# Swaps in a nanobody against a YCII-related protein

The target was a YCII-related domain-containing protein from the Terrabacteria group.

Target sequence: MGNYVLVYHGGGAGSTPEDVDRTMKAWMAWFAELGDALVDGGNPTVRTKLVSPDGSVTDDPNGPTGYSVIQADSIDAAVELAKGCPGLADGTSVQVAETVRM

Starting nanobody, numbered sequentially along the chain: QVQLQESGGGLVQAGGSLRLSCAVSGITVDENIMYWYRQAPGKQRELVAIILNERAIMYADSAKGRFTISRDNTKNTVYLQMDNLKPEDTAVYYCNAERNSDEYWGQGTQVTVSS

In silico complex, binder last:
């Protein structure tokens, strides 16, 4: 059993109250299905900057749009859990990153 | 019997704060997804915030950075702390729970923000 960072890219909620309601309920339903596998539901992110090795700073339009942390028995199990993410239907991709304890 | 009772609404000047409470009986707030909605005159009811537990909280864009949903499991109560209030936040605020396809609503509490 290990922790996996889910990094979300792309996607976005619609602008109407119905779109927002449906999207938020779908995400919360997924989190409820994850149950104890959900370590941290995380947050959306809005602005990303990249700090480079020379100290320069740029905006990163390809940065994350959010994150979560889950636990699973393997990276393949974590990927199967991530396939339930409702953001996939709205053009969100989910990057699954295995962590190791230090 | 499931009952949800909102309180804490009132009249406040823009920039002010209010804390809404939703006292719950008949179900427990720590075993159910709890919601805050609001409805302004002539507009659709809109979702404001959701709490499943402390690891899973979501806000509508209109609430982010200004509103905080929380709960007190010992008092079986859900809260909505509303800061930096704007006239656009004027609405009746409702707490809501869904359990096994049933929906439970409170009577609502009026929040009025004057400029």
């Amino acid at each position: 059993m290990g922790n996996y960072v889910l990094v979300y890219h792309g996607g976005g909620a619609g602008s109407t109250p119905e779109d927002v309601d449906r999207t938020m309920k779908a995400w919360m339903a997924w989190f409820a299905e994850l149950g104890d596998a959900l370590v941290d539901g995380g947050n959306p992110t809005v602005r990303t900057k990249l700090v480079s090795p020379d100290g320069s700073v740029t905006d990163d339009p390809n940065g994350p749009t959010g994150y979560s942390v889950i636990q699973a028995d393997s990276i393949d199990a974590a990927v199967e859990l991530a396939k339930g993410c409702p953001g996939l239907a709205d053009g969100t991709s989910v990057q699954v990153a295995e962590t190791v304890r230090m | 019997q499931v009952q949800l009772q909102e309180s804490g609404g009132g009249l406040v000047q823009a920039g002010g704060s209010l804390r809404l409470s939703c006292a719950v009986s008949g179900i427990t707030v720590d075993e159910n997804i709890m919601y805050w909605y609001r409805q302004a005159p002539g507009k659709q009811r809109e979702l404001v915030a959701i709490i499943l537990n402390e690891r899973a909280i979501m806000y509508a864009d209109s609430a982010k950075g200004r509103f905080t949903i929380s709960r007190d499991n010992t008092k079986n109560t859900v809260y909505l702390q509303m800061d930096n209030l704007k006239p656009e936040d004027t609405a009746v605020y409702y707490c809501n729970a869904e359990r096994n396809s049933d929906e439970y609503w409170g009577q609502g509490t009026q929040v009025t923000v004057s400029s």

The structures and binding effects described here may be plausible, but all were computed and none measured.

1. The first mutant changed leucine 52 to phenylalanine in the nanobody's CDR2, where the leucine lay against the target's helical residues Met28, Phe31 and Ala32. The swap was predicted to be very harmful relative to the starting design, which served as the reference. No reliable complex emerged, perhaps because a rigid ring was too bulky for this hydrophobic patch.

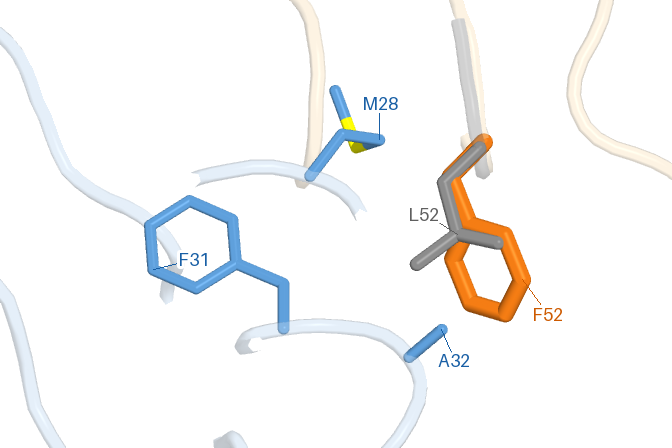
Leucine 52 to phenylalanine, overlaid on the reference pose near Met28, Phe31 and Ala32, with the old side chain gray, the new one orange and target residues blue. The close-ups each come from a single predicted structure, whose polar contacts are dashed; the text counts only contacts that most of the models share.

2. In CDR3, the swap of glutamate 98 to serine altered a residue that formed a salt bridge with the target's Lys25. This mutant badly underperformed in silico, and its placement was uncertain. Serine is short and neutral, so it probably left the lysine without a countercharge.

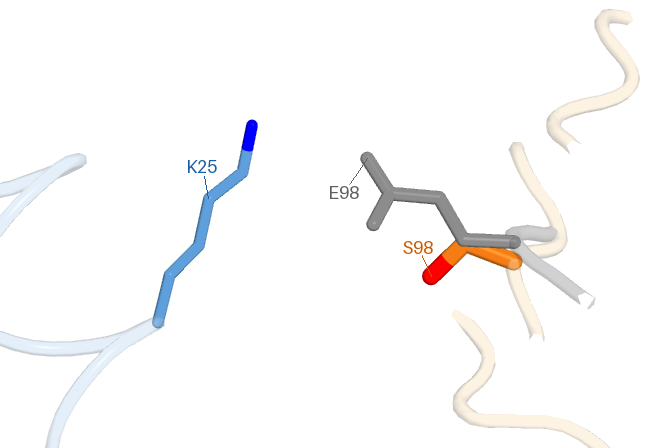
Glutamate 98 to serine, beside the target's Lys25.

3. Next came leucine 52 to isoleucine, again at the contact with the target's Met28, Phe31 and Ala32. The predicted effect was strongly negative, with no dependable binding mode. The two residues are equal in size and similarly hydrophobic, which suggested that shape mattered: isoleucine branches closer to the backbone.

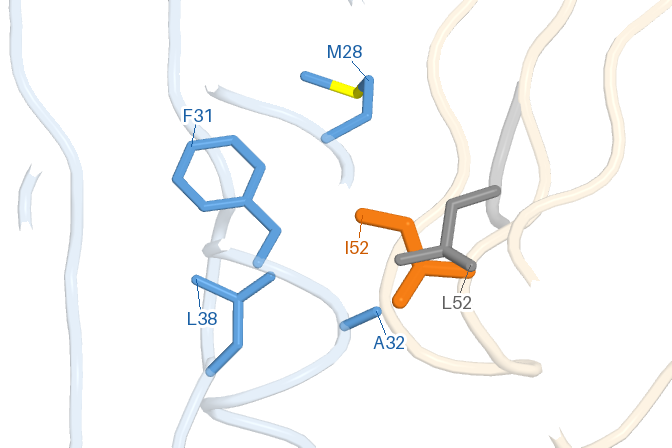
Leucine 52 to isoleucine, with the target's Met28, Phe31, Ala32 and Leu38.

4. The swap of tyrosine 59 to isoleucine involved a CDR2 residue that only grazed the target's Met24. The mutant outperformed the starting design in silico and became the reference. Ile59 was just as peripheral, but the nanobody's Gln44 and Glu46 now rested on target Pro17 and its Ile50 reached Lys25, while Leu52 lost Phe31. The benefit may have come indirectly, from a small adjustment in how the nanobody sat.

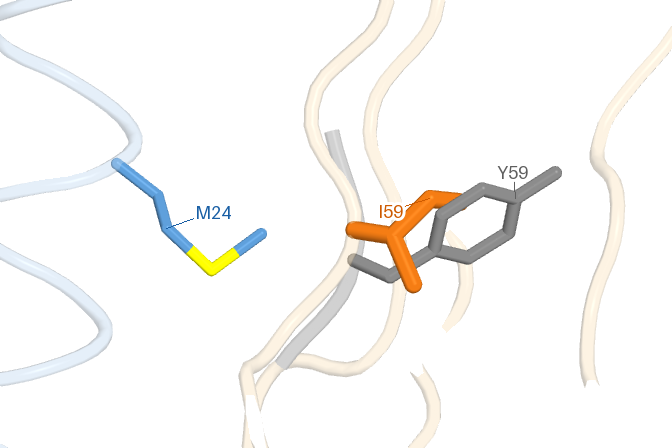
Tyrosine 59 to isoleucine, near the target's Met24.

5. In CDR1, the swap of tyrosine 35 to isoleucine replaced a ring that leaned on the target's Lys25. By the model, the mutant was far less likely to bind, and it could not be placed with confidence. A shorter, branched side chain presumably could not support the lysine's long hydrocarbon stem as tyrosine did.

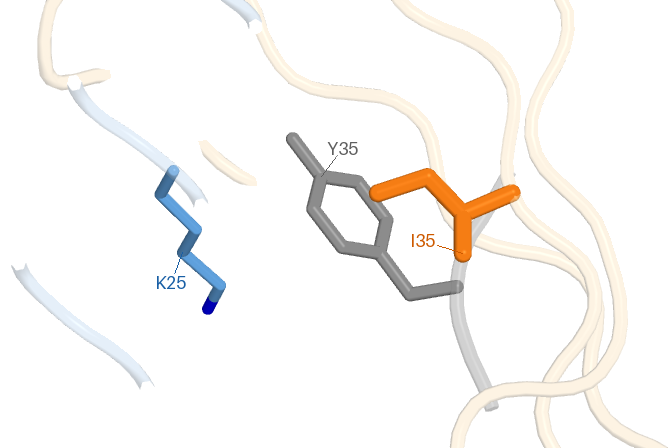
Tyrosine 35 to isoleucine, beside the target's Lys25.

6. This mutant combined leucine 52 to tyrosine with alanine 56 to arginine, both in CDR2. The leucine had touched the target's Met28 and Ala32, and the alanine Met28 and Phe31. The pair was predicted to be very harmful and gave no trustworthy structure. Both swaps added bulk and polarity against a hydrophobic surface, so either could have been responsible.

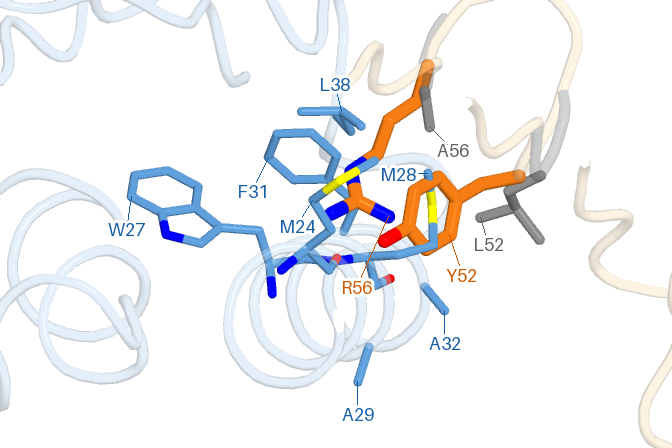
Leucine 52 to tyrosine and alanine 56 to arginine, overlaid on the reference pose near the target's Met28, Phe31 and Ala32.

7. The swap of alanine 56 to aspartate put a charge where a methyl group had met the target's Met28 and Phe31. The predicted effect was negative. Asp56 hydrogen-bonded to the backbone of target Gly41 but sat close to the similarly charged Asp40. Elsewhere the nanobody gained hydrogen bonds to Asp21 and Val39 and recovered the Leu52 contact with Phe31, while its Tyr37 let go of Asp21 and its Gln44 of Pro17 and Glu18. Repulsion and lost packing probably outweighed the gains.

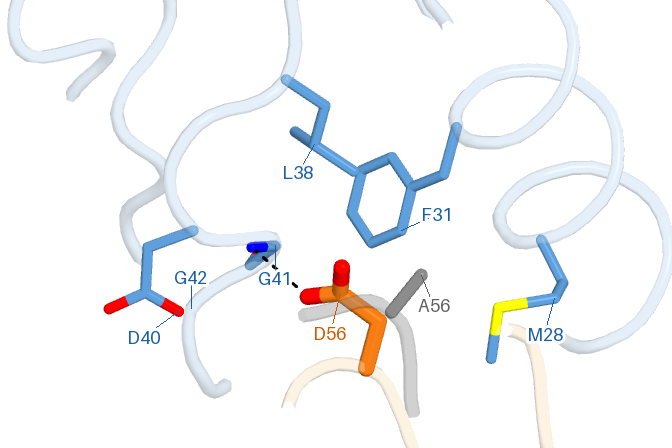
Alanine 56 to aspartate, with the target's Met28, Phe31, Asp40 and Gly41.

8. Arginine 55 to valine was paired with methionine 58 to valine in CDR2. The arginine had gripped a target loop, hydrogen-bonding to the Leu38 backbone, lying against Val39 and pairing backbone to backbone with Gly41. The methionine had nestled among target Met24, Trp27 and Met28. The mutant underperformed severely in silico, with no settled pose. Valine likely lacked the reach for either role, though the swaps could not be judged separately.

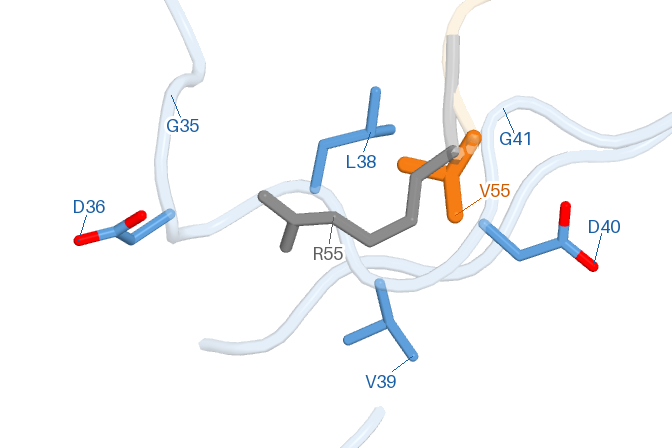
Arginine 55 to valine, overlaid on the reference pose beside the target's Leu38, Val39 and Gly41.

9. With tyrosine 35 to glutamate, an acid replaced the ring resting on the target's Lys25. The swap was predicted to be very harmful. A salt bridge was conceivable, but no credible complex formed. Charge apparently could not substitute for tyrosine's packing, and the nanobody's Glu98 already paired with that lysine.

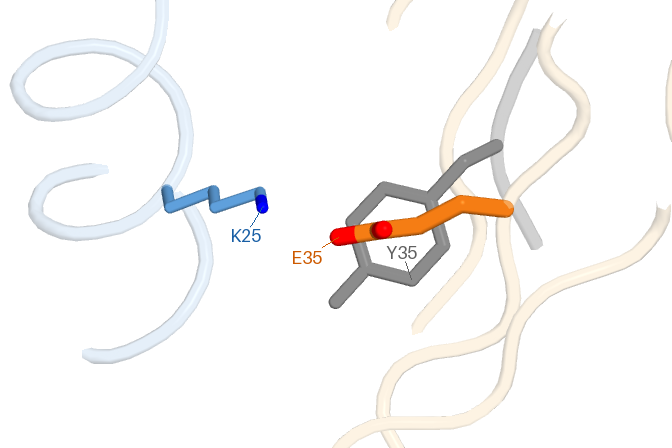
Tyrosine 35 to glutamate, beside the target's Lys25.

10. Alanine 56 to glycine came together with isoleucine 59 to phenylalanine. The alanine had contacted the target's Met28 and Phe31, whereas the isoleucine only brushed Met24. This mutant was much less likely to bind, by the model, and its orientation was unresolved. Glycine may have cost packing and loosened CDR2, but the new ring could also have contributed.

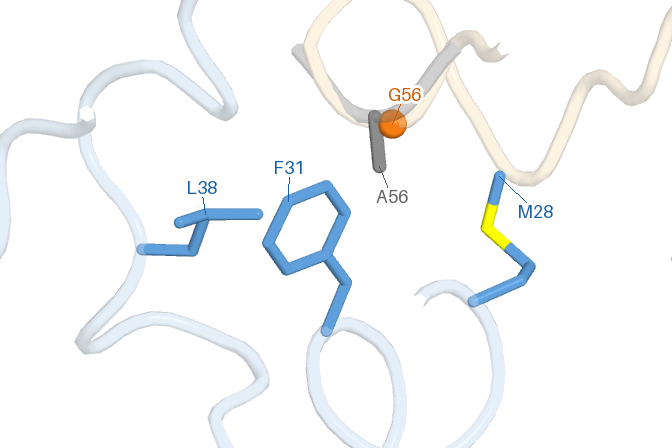
Alanine 56 to glycine, overlaid on the reference pose near the target's Met28, Phe31 and Leu38.

11. The swap of isoleucine 59 to threonine revisited the faint contact with the target's Met24. The mutant underperformed the reference in silico. Thr59 stayed marginal and the nanobody's Leu52 regained Phe31, but its Gln44, Ile50 and Ala60 lost Pro17, Lys25 and Met24, respectively. This partly reversed the changes seen with isoleucine, again suggesting that position 59 acted through its neighbours.

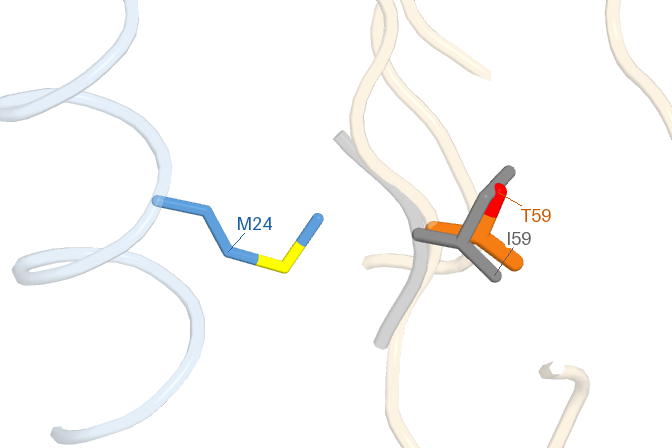
Isoleucine 59 to threonine, near the target's Met24.

12. In CDR2, isoleucine 50 to valine trimmed a side chain that touched the target's Met24, Lys25 and Met28. The swap was predicted to be harmless but no better, so the reference was kept. Val50 retained only Met28, and the nanobody's Ala60 lost Met24 while Leu52 picked up Phe31. That new packing may have offset the losses.

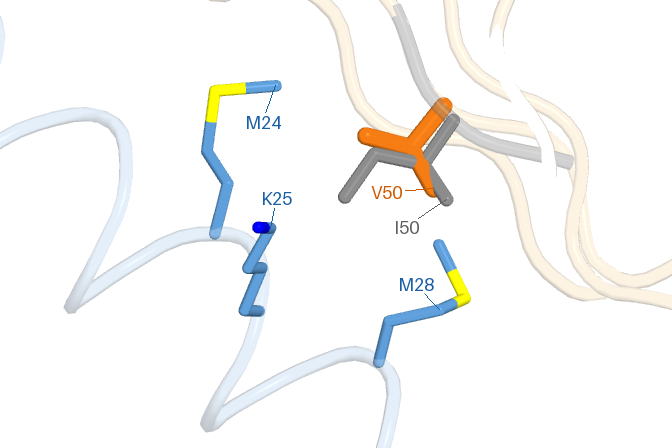
Isoleucine 50 to valine, with the target's Met24, Lys25 and Met28.

13. The swap of arginine 55 to glycine removed the side chain from the residue holding the target's loop at Leu38, Val39 and Gly41. The predicted effect was sharply negative, and no convincing pose remained. Glycine can still make backbone hydrogen bonds, so the arginine side chain itself seemed necessary, whether for its contacts or for steadying CDR2.

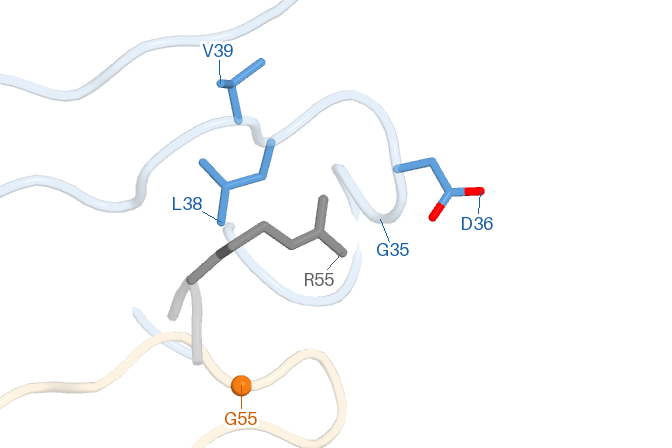
Arginine 55 to glycine, overlaid on the reference pose beside the target's Leu38 and Val39.

14. Leucine 52 to phenylalanine was tried again, now in the Ile59 reference, where the leucine touched the target's Met28 and Ala32. By the model, binding was far less likely, and the complex was poorly defined. The ring apparently fitted no better in this background.

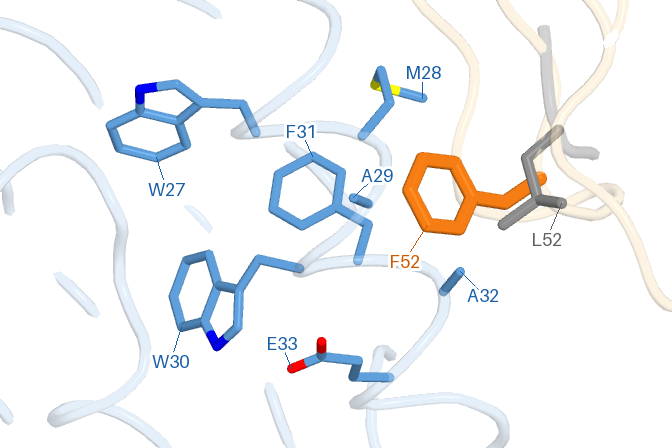
Leucine 52 to phenylalanine, with the target's Met28, Phe31 and Ala32.

15. The swap of tyrosine 35 to phenylalanine removed only the hydroxyl from the ring lying on the target's Lys25. It was predicted to be very harmful, leaving no reliable pose. A ring alone therefore seemed insufficient. The hydroxyl had shown no hydrogen bond to the target, so the contacts did not explain its importance.

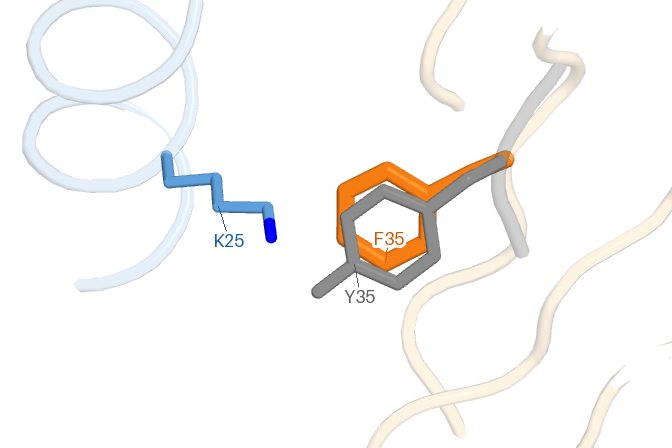
Tyrosine 35 to phenylalanine, beside the target's Lys25.

16. Tyrosine 35 to aspartate was combined with arginine 55 to proline, altering the nanobody's contacts with target Lys25 and with the loop from Leu38 to Gly41. The mutant underperformed by a wide margin in silico and found no consistent placement. Aspartate lacks tyrosine's ring, and proline lacks both arginine's reach and a backbone amide hydrogen. Either might have sufficed.

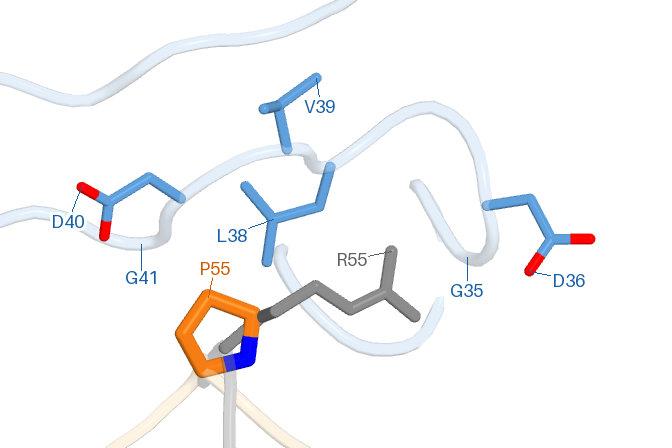
Arginine 55 to proline, overlaid on the reference pose beside the target's Leu38, Val39 and Gly41.

17. Here isoleucine 33 to valine, in CDR1, accompanied methionine 58 to glutamate. The isoleucine had touched the target's Met28, and the methionine Met24, Trp27 and Met28. The predicted effect was strongly negative, without a dependable structure. Burying a charge among those hydrophobic residues was the likelier cause, although neither swap was tested alone.

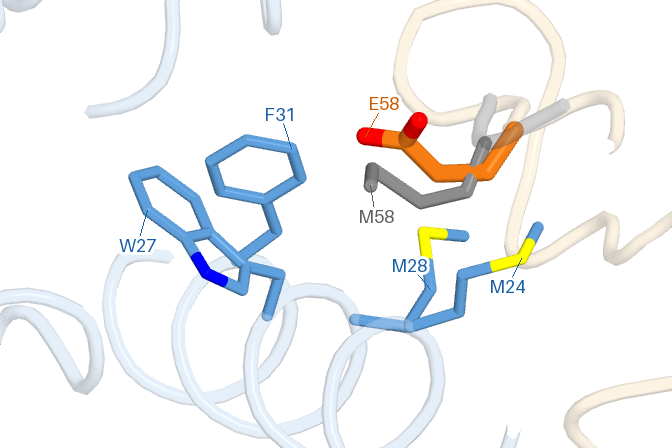
Methionine 58 to glutamate, with the target's Met24, Trp27, Met28 and Phe31.

18. Isoleucine 33 to threonine was paired with isoleucine 57 to methionine, in CDR2. Ile33 had rested on the target's Met28, which Ile57 only skimmed. The pair was predicted to be helpful, and this mutant became the reference. Thr33 made no persistent target contact and Met57 still only skimmed Met28. The contacts did not account for the gain, and neither swap could be credited alone.

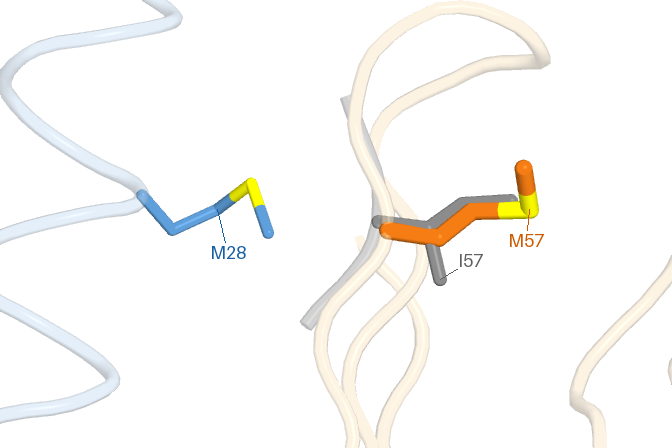
Isoleucine 57 to methionine, near the target's Met28.

19. This mutant joined tyrosine 35 to aspartate with alanine 56 to tyrosine. In the reference, Tyr35 lay on the target's Lys25 and Ala56 on Phe31. The mutant was far less likely to bind, by the model, and yielded no credible complex. Losing Tyr35 had been costly every time, and a large ring at position 56 may have added crowding.

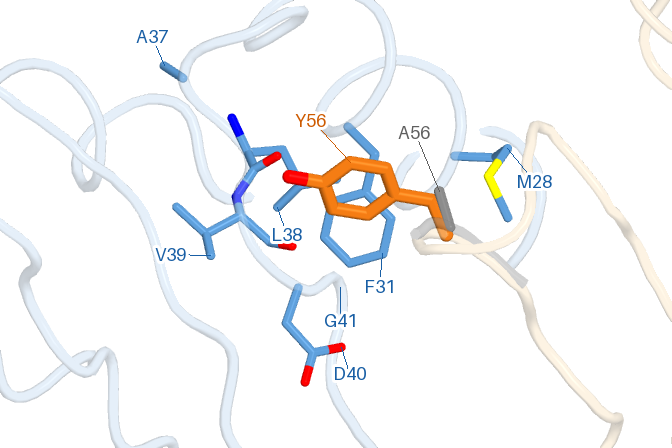
Alanine 56 to tyrosine, overlaid on the reference pose near the target's Phe31, Leu38 and Gly41.

The best design was mutant 18, carrying tyrosine 59 to isoleucine, isoleucine 33 to threonine and isoleucine 57 to methionine. It far outperformed the starting nanobody in silico, although its predicted interface was only moderately certain.

Final sequence: QVQLQESGGGLVQAGGSLRLSCAVSGITVDENTMYWYRQAPGKQRELVAIILNERAMMIADSAKGRFTISRDNTKNTVYLQMDNLKPEDTAVYYCNAERNSDEYWGQGTQVTVSS

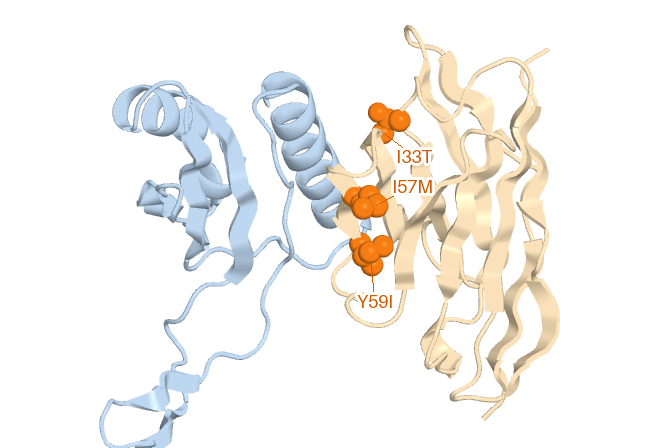
The final complex, with the target pale blue, the nanobody pale orange and the side chains that differ from the start as orange spheres.

For this target, the predictions favored closely fitted hydrophobic side chains on the helical patch of Met24, Trp27, Met28, Phe31 and Ala32. That meant leucine at nanobody position 52, isoleucine or valine at 50, and probably a small alanine at 56 and methionine at 58, though 58 was never changed alone. Target Lys25 was best served by the nanobody's Tyr35 and acidic Glu98, and the loop from Leu38 to Gly41 by its Arg55. The nanobody's framework, left unaltered, also contributed: Tyr37 hydrogen-bonded to Asp21 and Lys25, Gln44 did so to Glu18, and Leu47 lay against Asp21 and Met24.

The predictions argued against rings or isoleucine at nanobody position 52, an acid at 56 near target Asp40, and any of the replacements tried for Tyr35, Arg55 or Glu98. The modelled gains came at the margins of the interface, from isoleucine at 59 and from Thr33 and Met57 together, with the central residues kept intact.